# Mutations in a minibinder against a pterin pyrophosphokinase

The target is 2-amino-4-hydroxy-6-hydroxymethyldihydropteridine pyrophosphokinase from an unclassified Hyphomicrobium.

Target sequence: MPKALAGAKCLISLGANVPGRWGAPAATLRRAISILEQNQVFIAACSRIYRTPAHPGAGLMPNFYNAAVIVQTNLPPAGILRLLKKIERMAGRRIKPRWSARPLDLDLIDYGGRILNWPATTRVGSPLVLPHPFMHERGFVLLPLDEIAPHWRHPVLGISVGALIRRDPGLRRGIAQVGQLIL

Starting binder sequence: EEDSSSKKQAREILSIIKKVFKKNGGNDAKTVTSEELKEEFKKKGFSEDASNFAYYILKILYGK

Co-folded model of the target and the binder:
Amino acid sequence: MPKALAGAKCLISLGANVPGRWGAPAATLRRAISILEQNQVFIAACSRIYRTPAHPGAGLMPNFYNAAVIVQTNLPPAGILRLLKKIERMAGRRIKPRWSARPLDLDLIDYGGRILNWPATTRVGSPLVLPHPFMHERGFVLLPLDEIAPHWRHPVLGISVGALIRRDPGLRRGIAQVGQLIL
Amino acid sequence: EEDSSSKKQAREILSIIKKVFKKNGGNDAKTVTSEELKEEFKKKGFSEDASNFAYYILKILYGK
């Protein structure tokens, strides 16, 4: 009986910006949450949906819709990563001649405070990296996390989500809450 | 074990960052150049990618 794995607390970031098999971005995010629940990943908290502007210079790129969830799972880190990748594939892919886009991006941000392969030493064939190596510079990750896990501390940097945001106020630029996730 | 090795790597990276910051007077991260940090990381066998991350981390931890 793995008491150490009985409800490992994980942070997951969700993003969508193009319509996909499951509909508009908000519907895609909600469907991803539903599939997590169907696979014994228990949703402890959901952020609201945030609208994130496309990167400056991107032209006519649609806005991103982002959210975060706190989950509890007995899946090991590799197992939950495989599940997240499976859900992304189920959501489908839109491919165009000059670029490709996925309707859904799911990122494992934190798995019970574990430090694995951080900050990554290679780009090719990279192993699972925990905590997510770029989370500290992404407002679209940090703002939803601050809503639902304001006291969470980066296991390497030792500072909270709120502190990360306070140190770079530009992370908030253009990001607004725009809706509810289920739960 | 991979988790133990990963923690050791993270601590070593933070230690190098702190050492370079202190060597530059320990007042303001802006006095530390990316080239200085890269040189110290290279001496320890770390990649350029690791040093680029470390420079950003130095500014988070010790900058304004």
């Amino acid at each position: 009986m793995p008491k150490a794995l009985a409800g490992a607390k994980c942070l997951i970031s969700l993003g969508a910006n193009v319509p996909g098999r499951w509909g508009a971005p908000a519907a895609t995010l909600r469907r991803a949450i539903s599939i997590l629940e169907q696979n014994q990943v228990f949703i402890a908290a959901c952020s609201r949906i945030y609208r994130t502007p496309a990167h400056p210079g991107a032209g006519l790129m649609p806005n991103f819709y982002n959210a975060a969830v706190i989950v509890q799972t007995n899946l090991p880190p590799a197992g939950i990563l495989r599940l997240l990748k499976k859900i992304e594939r189920m959501a489908g892919r839109r491919i165009k001649p000059r670029w490709s886009a996925r309707p859904l991006d799911l990122d494992l941000i934190d798995y019970g405070g574990r430090i694995l392969n951080w900050p990554a030493t290679t780009r090719v064939g990279s192993p699972l990296v925990l905590p997510h190596p770029f989370m500290h510079e992404r407002g679209f990750v940090l703002l939803p996390l601050d809503e639902i896990a304001p006291h969470w501390r980066h296991p390497v940097l030792g500072i909270s989500v709120g502190a990360l945001i306070r140190r770079d106020p530009g992370l908030r630029r253009g990001i607004a809450q725009v809706g509810q996730l289920i739960l | 074990e991979e988790d133990s090795s990963s923690k050791k790597q993270a601590r070593e990276i933070l230690s190098i960052i702190k050492k370079v910051f202190k060597k530059n007077g320990g007042n303001d991260a802006k006095t530390v150049t990316s080239e200085e940090l890269k040189e110290e990381f290279k001496k320890k066998g770390f990649s350029e990618d690791a040093s680029n991350f470390a420079y950003y981390i130095l500014k988070i931890l010790y900058g304004k």

All structures and binding outcomes here are computer predictions, not measurements.

1. The first mutant carries Y56S, in the binder's third helix. The starting design cannot be placed reliably on the target, so Tyr56 has no assignable partners. Computed binding goes up, and the mutant becomes the current lead. Ser56 hydrogen-bonds to the target's His136 and Glu137, suggesting that a small hydroxyl side chain fits where an aromatic ring is too bulky.

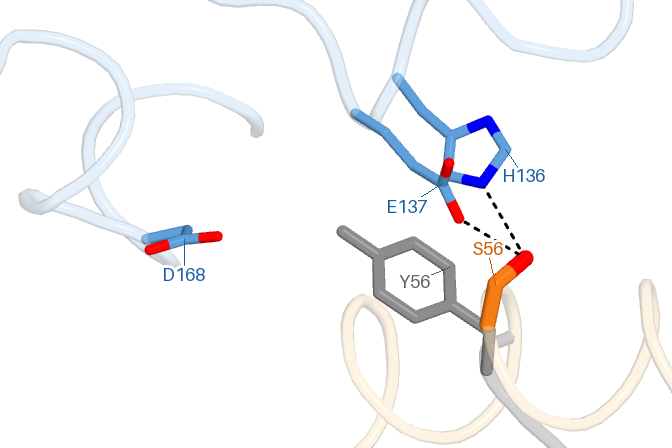
Y56S near His136, Glu137 and Asp168, with the old side chain in gray, the new one in orange and target residues in blue. Here and below, any dashes link polar atoms that lie close in one sampled model; the text follows the consensus of the predictions, so the two can differ.

2. Next come L14M, S56P and I60Y. Leu14, in the first helix, rests on the target's Val156, Ser56 bonds to His136 and Glu137, and Ile60, in the third helix, meets His136 and Leu164. The predicted loss is large, and no dependable binding mode remains. Proline removes the hydroxyl and may distort the helix, while tyrosine may crowd the interface, but their effects cannot be separated.

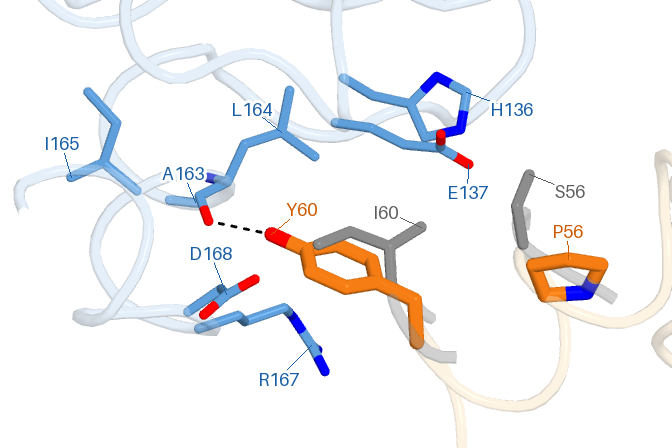
I60Y and S56P near the target's His136, Glu137, Leu164 and Arg167.

3. F53V replaces a third-helix ring that touches the target's Trp118, Pro119, Pro133, Phe134 and His136. This mutant is expected to be a much stronger binder and takes over as the current lead. Val53 keeps only Pro119, Pro133 and Phe134, while the binder's Ser56 now also nestles against His136. A compact hydrophobic group probably lets the helix seat better on these loops, even with fewer partners.

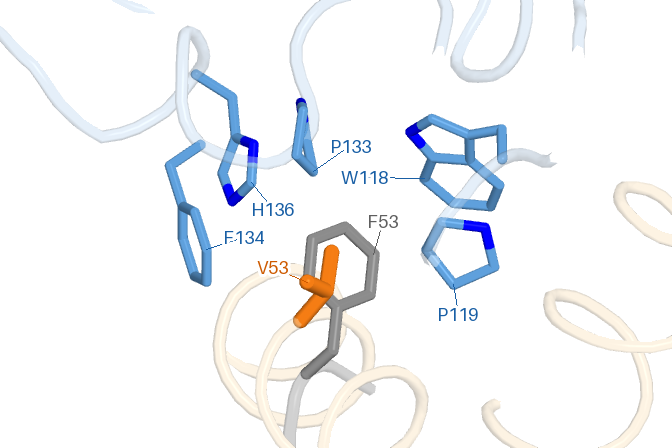
F53V among the target's Trp118, Pro119, Pro133, Phe134 and His136.

4. A10P, I57S and I60V are made together. Ala10, in the first helix, lies against the target's Trp118 and Val156. Ile57, in the third, meets Trp118, His136 and Leu157, and the backbone of Ile60 hydrogen-bonds to Arg167. Computed binding goes down sharply. Val60 keeps that bond and reaches Leu164, but Ser57 only grazes its partners and Pro10 loses Trp118. The binder's Ser6 and Lys7 also leave the target's Ile115, and Ser6 loses its bond to Asn117, hinting that proline disturbs the first helix.

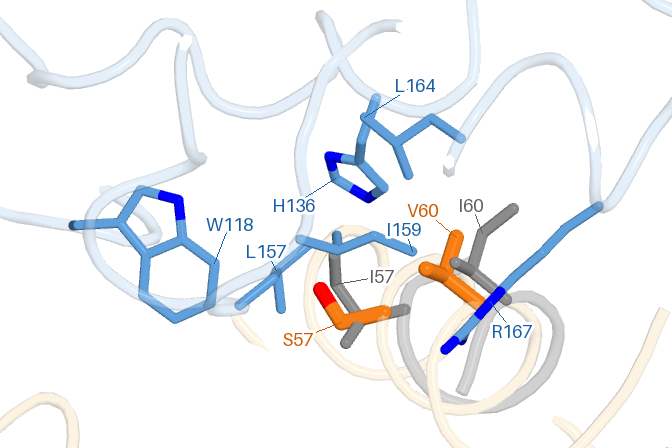
I60V and I57S near the target's Trp118, His136, Leu157, Leu164 and Arg167.

5. This mutant combines Q9N, N52P and I57S. Gln9, in the first helix, hydrogen-bonds to the backbone of the target's Trp118. Asn52, in the third, has no consistent partner, and Ile57 touches Trp118, His136 and Leu157. The mutant ranks worse than the current lead. Pro52 gains Phe134, but Asn9 loses contact, Ser57 hardly reaches the target, and the binder's Ser56 gives up its bond to Glu137. A proline one turn before Ser56 could shift the helix, though no single cause is established.

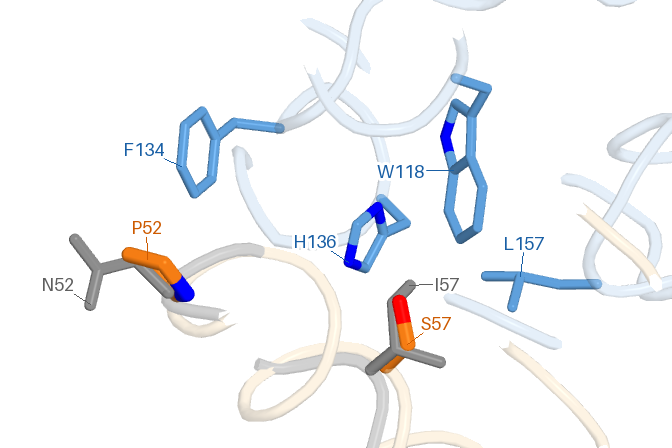
I57S and N52P near the target's Trp118, Phe134, His136 and Leu157.

6. I57S alone removes the hydrophobic side chain lying against the target's Trp118, His136 and Leu157. Computed binding is essentially unchanged, and the lead keeps Ile57. Ser57 hydrogen-bonds to His136, while the binder's Val53 picks up Trp118 and Ile60 picks up Leu164, which may compensate. The two preceding predicted losses therefore probably involve the other mutations or their combination with serine.

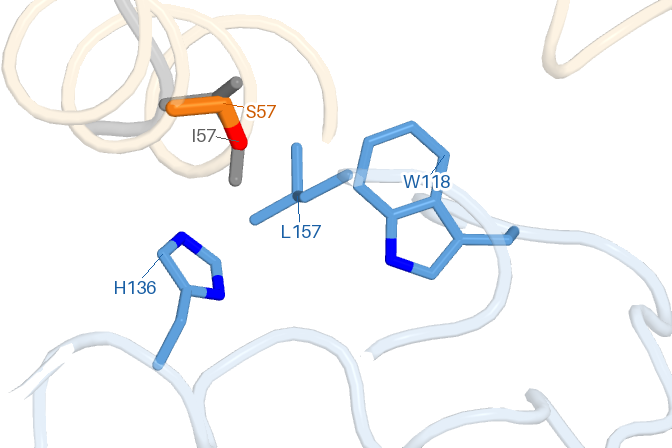
I57S beside the target's Trp118, His136 and Leu157.

7. I60V on its own shortens a residue whose backbone bonds to the target's Arg167. The mutant ranks about level with the current lead and is not adopted. Val60 contacts His136 and lacks the Arg167 bond, so neither that bond nor isoleucine's extra carbon seems essential.

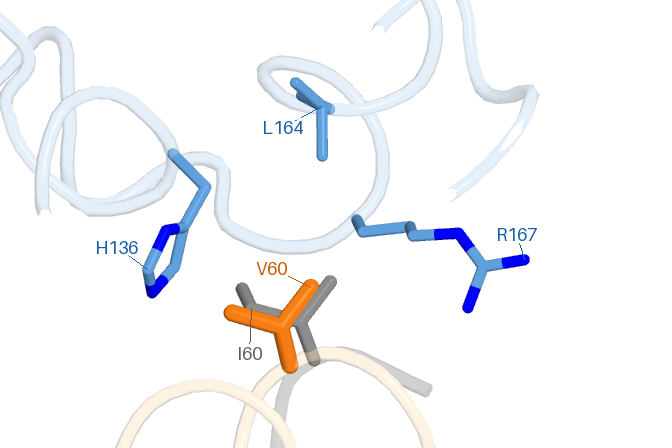
I60V near the target's His136, Leu164 and Arg167.

8. I60Q puts a polar amide in place of the same isoleucine, with its backbone bond to the target's Arg167. This mutant is predicted to bind worse. Gln60 touches His136, Glu137 and Asp168 and hydrogen-bonds to Asp168, so a lack of contacts is not the explanation. The new bond may fail to repay the cost of taking the amide out of water, which valine and isoleucine avoid.

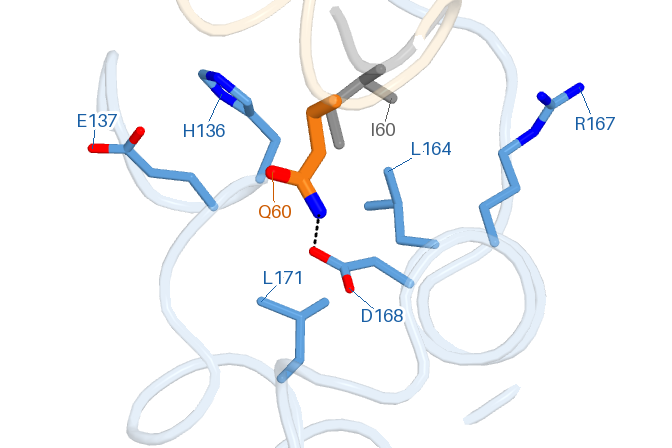
I60Q near the target's His136, Glu137, Leu164, Arg167 and Asp168.

9. S6G, Q9R and A10L all fall in the first helix. Ser6 contacts the target's Ile115 and Leu116 and hydrogen-bonds to the backbone of Ile115 and Asn117. Gln9 bonds to the backbone of Trp118, and Ala10 sits against Trp118 and Val156. The result is a large predicted loss, with the binder's placement uncertain. Glycine lacks the bonding hydroxyl and loosens helices, and leucine may overfill the alanine's space, but none of the three is tested alone here.

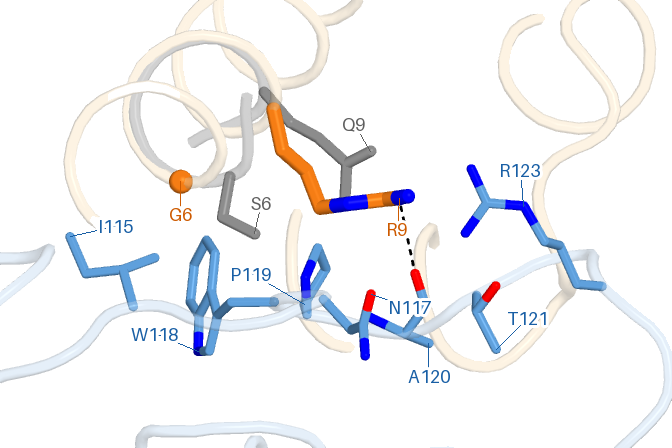
Q9R and S6G along the target's Ile115, Asn117, Trp118, Pro119 and Ala120.

10. The next set is S47T, V53R and L61E. Ser47, in a binder loop, brushes the target's Ala120 and Thr122. Val53 sits against Pro119, Pro133 and Phe134, and Leu61, in the third helix, lightly touches Leu157, Ile159 and Arg167. The mutant ranks far worse and finds no reliable orientation. A long, charged arginine in valine's nonpolar niche is a plausible cause, although the other mutations may contribute.

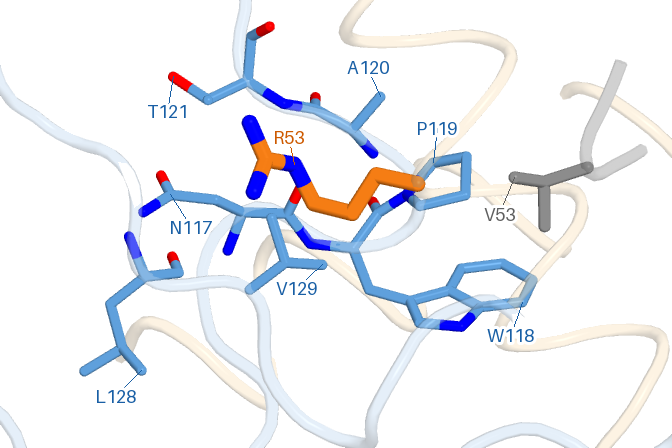
V53R laid onto the earlier design's pose, near the target's Asn117, Trp118, Pro119, Leu128 and Val129.

11. D3N, I13A and I57E span both contacting helices. In the first, Asp3 forms a salt bridge with the target's Arg114, and Ile13 covers Trp118 and Pro119. Ile57 meets Trp118, His136 and Leu157. A much weaker binder is expected, and the modelled complex is too uncertain to assign contacts. Losing an ion pair, trimming a hydrophobic group and burying a charge could each play a part.

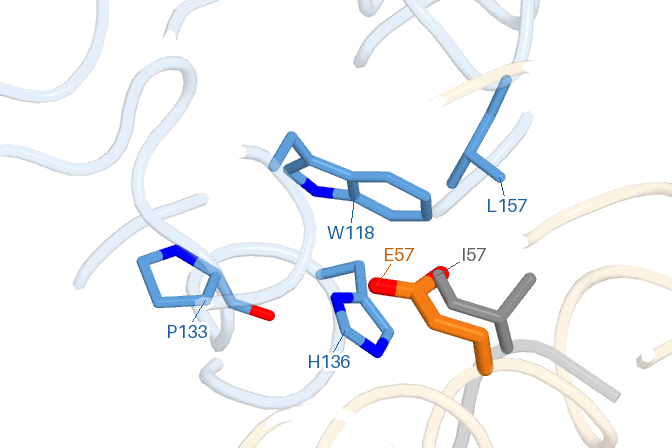
I57E near the target's Trp118, Pro133, His136 and Leu157.

12. Q9N, I13T and I60V each shorten a side chain. Gln9 bonds to the backbone of the target's Trp118, Ile13 lies on Trp118 and Pro119, and the backbone of Ile60 bonds to Arg167. There is a predicted gain, and all three pass into the current lead. Asn9 only skims Trp118, Thr13 keeps both partners, and Val60 adds His136 while retaining the Arg167 bond. The binder's Ser56 shifts its packing from His136 to Phe134. Since I60V alone is neutral, the benefit presumably comes from the first-helix mutations or the combination, perhaps through a closer fit.

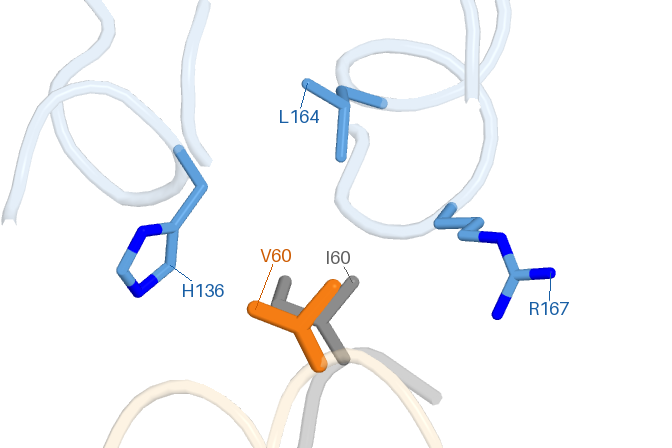
I60V beside the target's His136, Leu164 and Arg167.

13. A50M enlarges a third-helix residue that rests on the target's Pro119. Computed binding goes down, so Ala50 stays. Met50 still touches Pro119 and gains no other partner, suggesting that its longer, flexible chain adds bulk where a methyl group suffices.

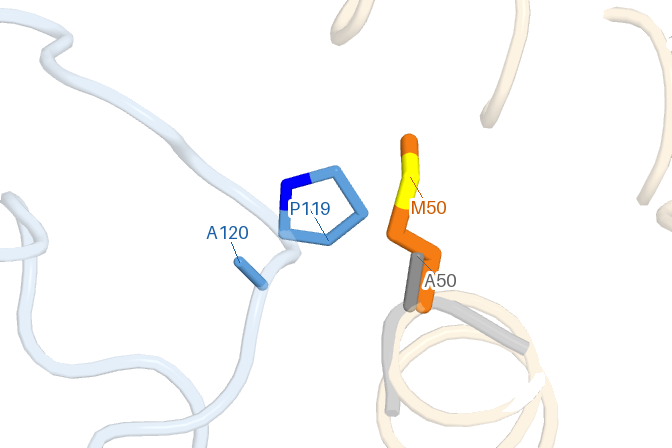
A50M beside the target's Pro119 and Ala120.

14. N9R lengthens a residue in only glancing contact with the target's Trp118. Predicted binding holds roughly steady, and Asn9 is retained. Arg9 reaches the backbone of Ala120 with a hydrogen bond, which may add little because water can offer the same.

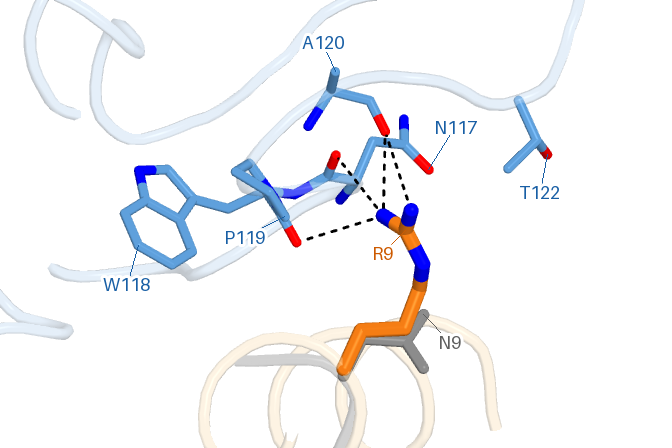
N9R near the target's Asn117, Trp118, Pro119, Ala120 and Thr122.

15. D49I, I57N and L61Y alter the third helix. Asp49 grazes the target's Ala120, Ile57 contacts Trp118, His136 and Leu157, and Leu61 brushes Leu157, Ile159 and Arg167. The mutant is predicted to bind far worse, with no trustworthy placement. The reason is unresolved: serine is tolerated at position 57, so polarity there is not a sufficient explanation.

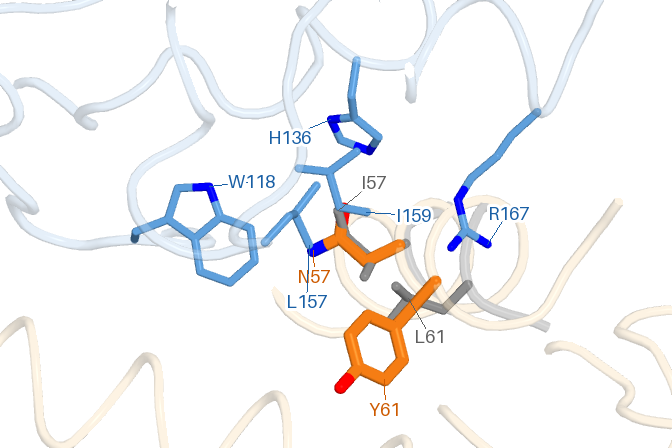
I57N and L61Y near the target's Trp118, His136, Leu157, Ile159 and Arg167.

The best design is mutant 12, which carries Q9N, I13T, F53V, Y56S and I60V. It ranks far better than the start, and its interface is predicted with confidence.

Final binder sequence: EEDSSSKKNARETLSIIKKVFKKNGGNDAKTVTSEELKEEFKKKGFSEDASNVAYSILKVLYGK

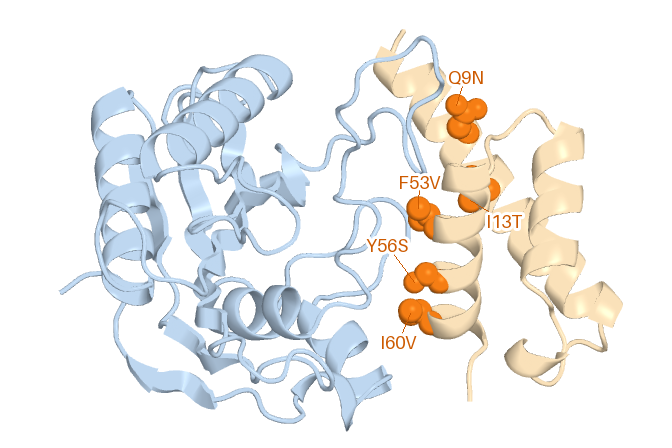
The final complex, with the target in pale blue, the binder in pale orange and side chains that differ from the start as orange spheres.

On this largely loop-built site, the predictions favor compact side chains on two binder helices. The clearest preferences are in the third helix: valine at 53 against the target's Pro119, Pro133 and Phe134, serine at 56 bonding to His136 and Glu137, and alanine at 50 against Pro119. Position 60 accepts valine or isoleucine. Ile57 fills the space by Trp118, His136 and Leu157, although serine can substitute.

In the first helix, the favored design pairs Asp3 with the target's Arg114, bonds Ser6 to the backbone of Asn117, and sets Ala10, Thr13 and Leu14 against the patch formed by Trp118, Pro119 and Val156. None of these is tested singly, while position 9 tolerates asparagine or arginine.

The predictions disfavor the original aromatic rings at 53 and 56, methionine at 50 and glutamine at 60. Helical prolines and charges at 53, 57 or 61 also look best avoided, though they appear only in combinations. Here, a good fit seems to matter more to computed binding than added contacts.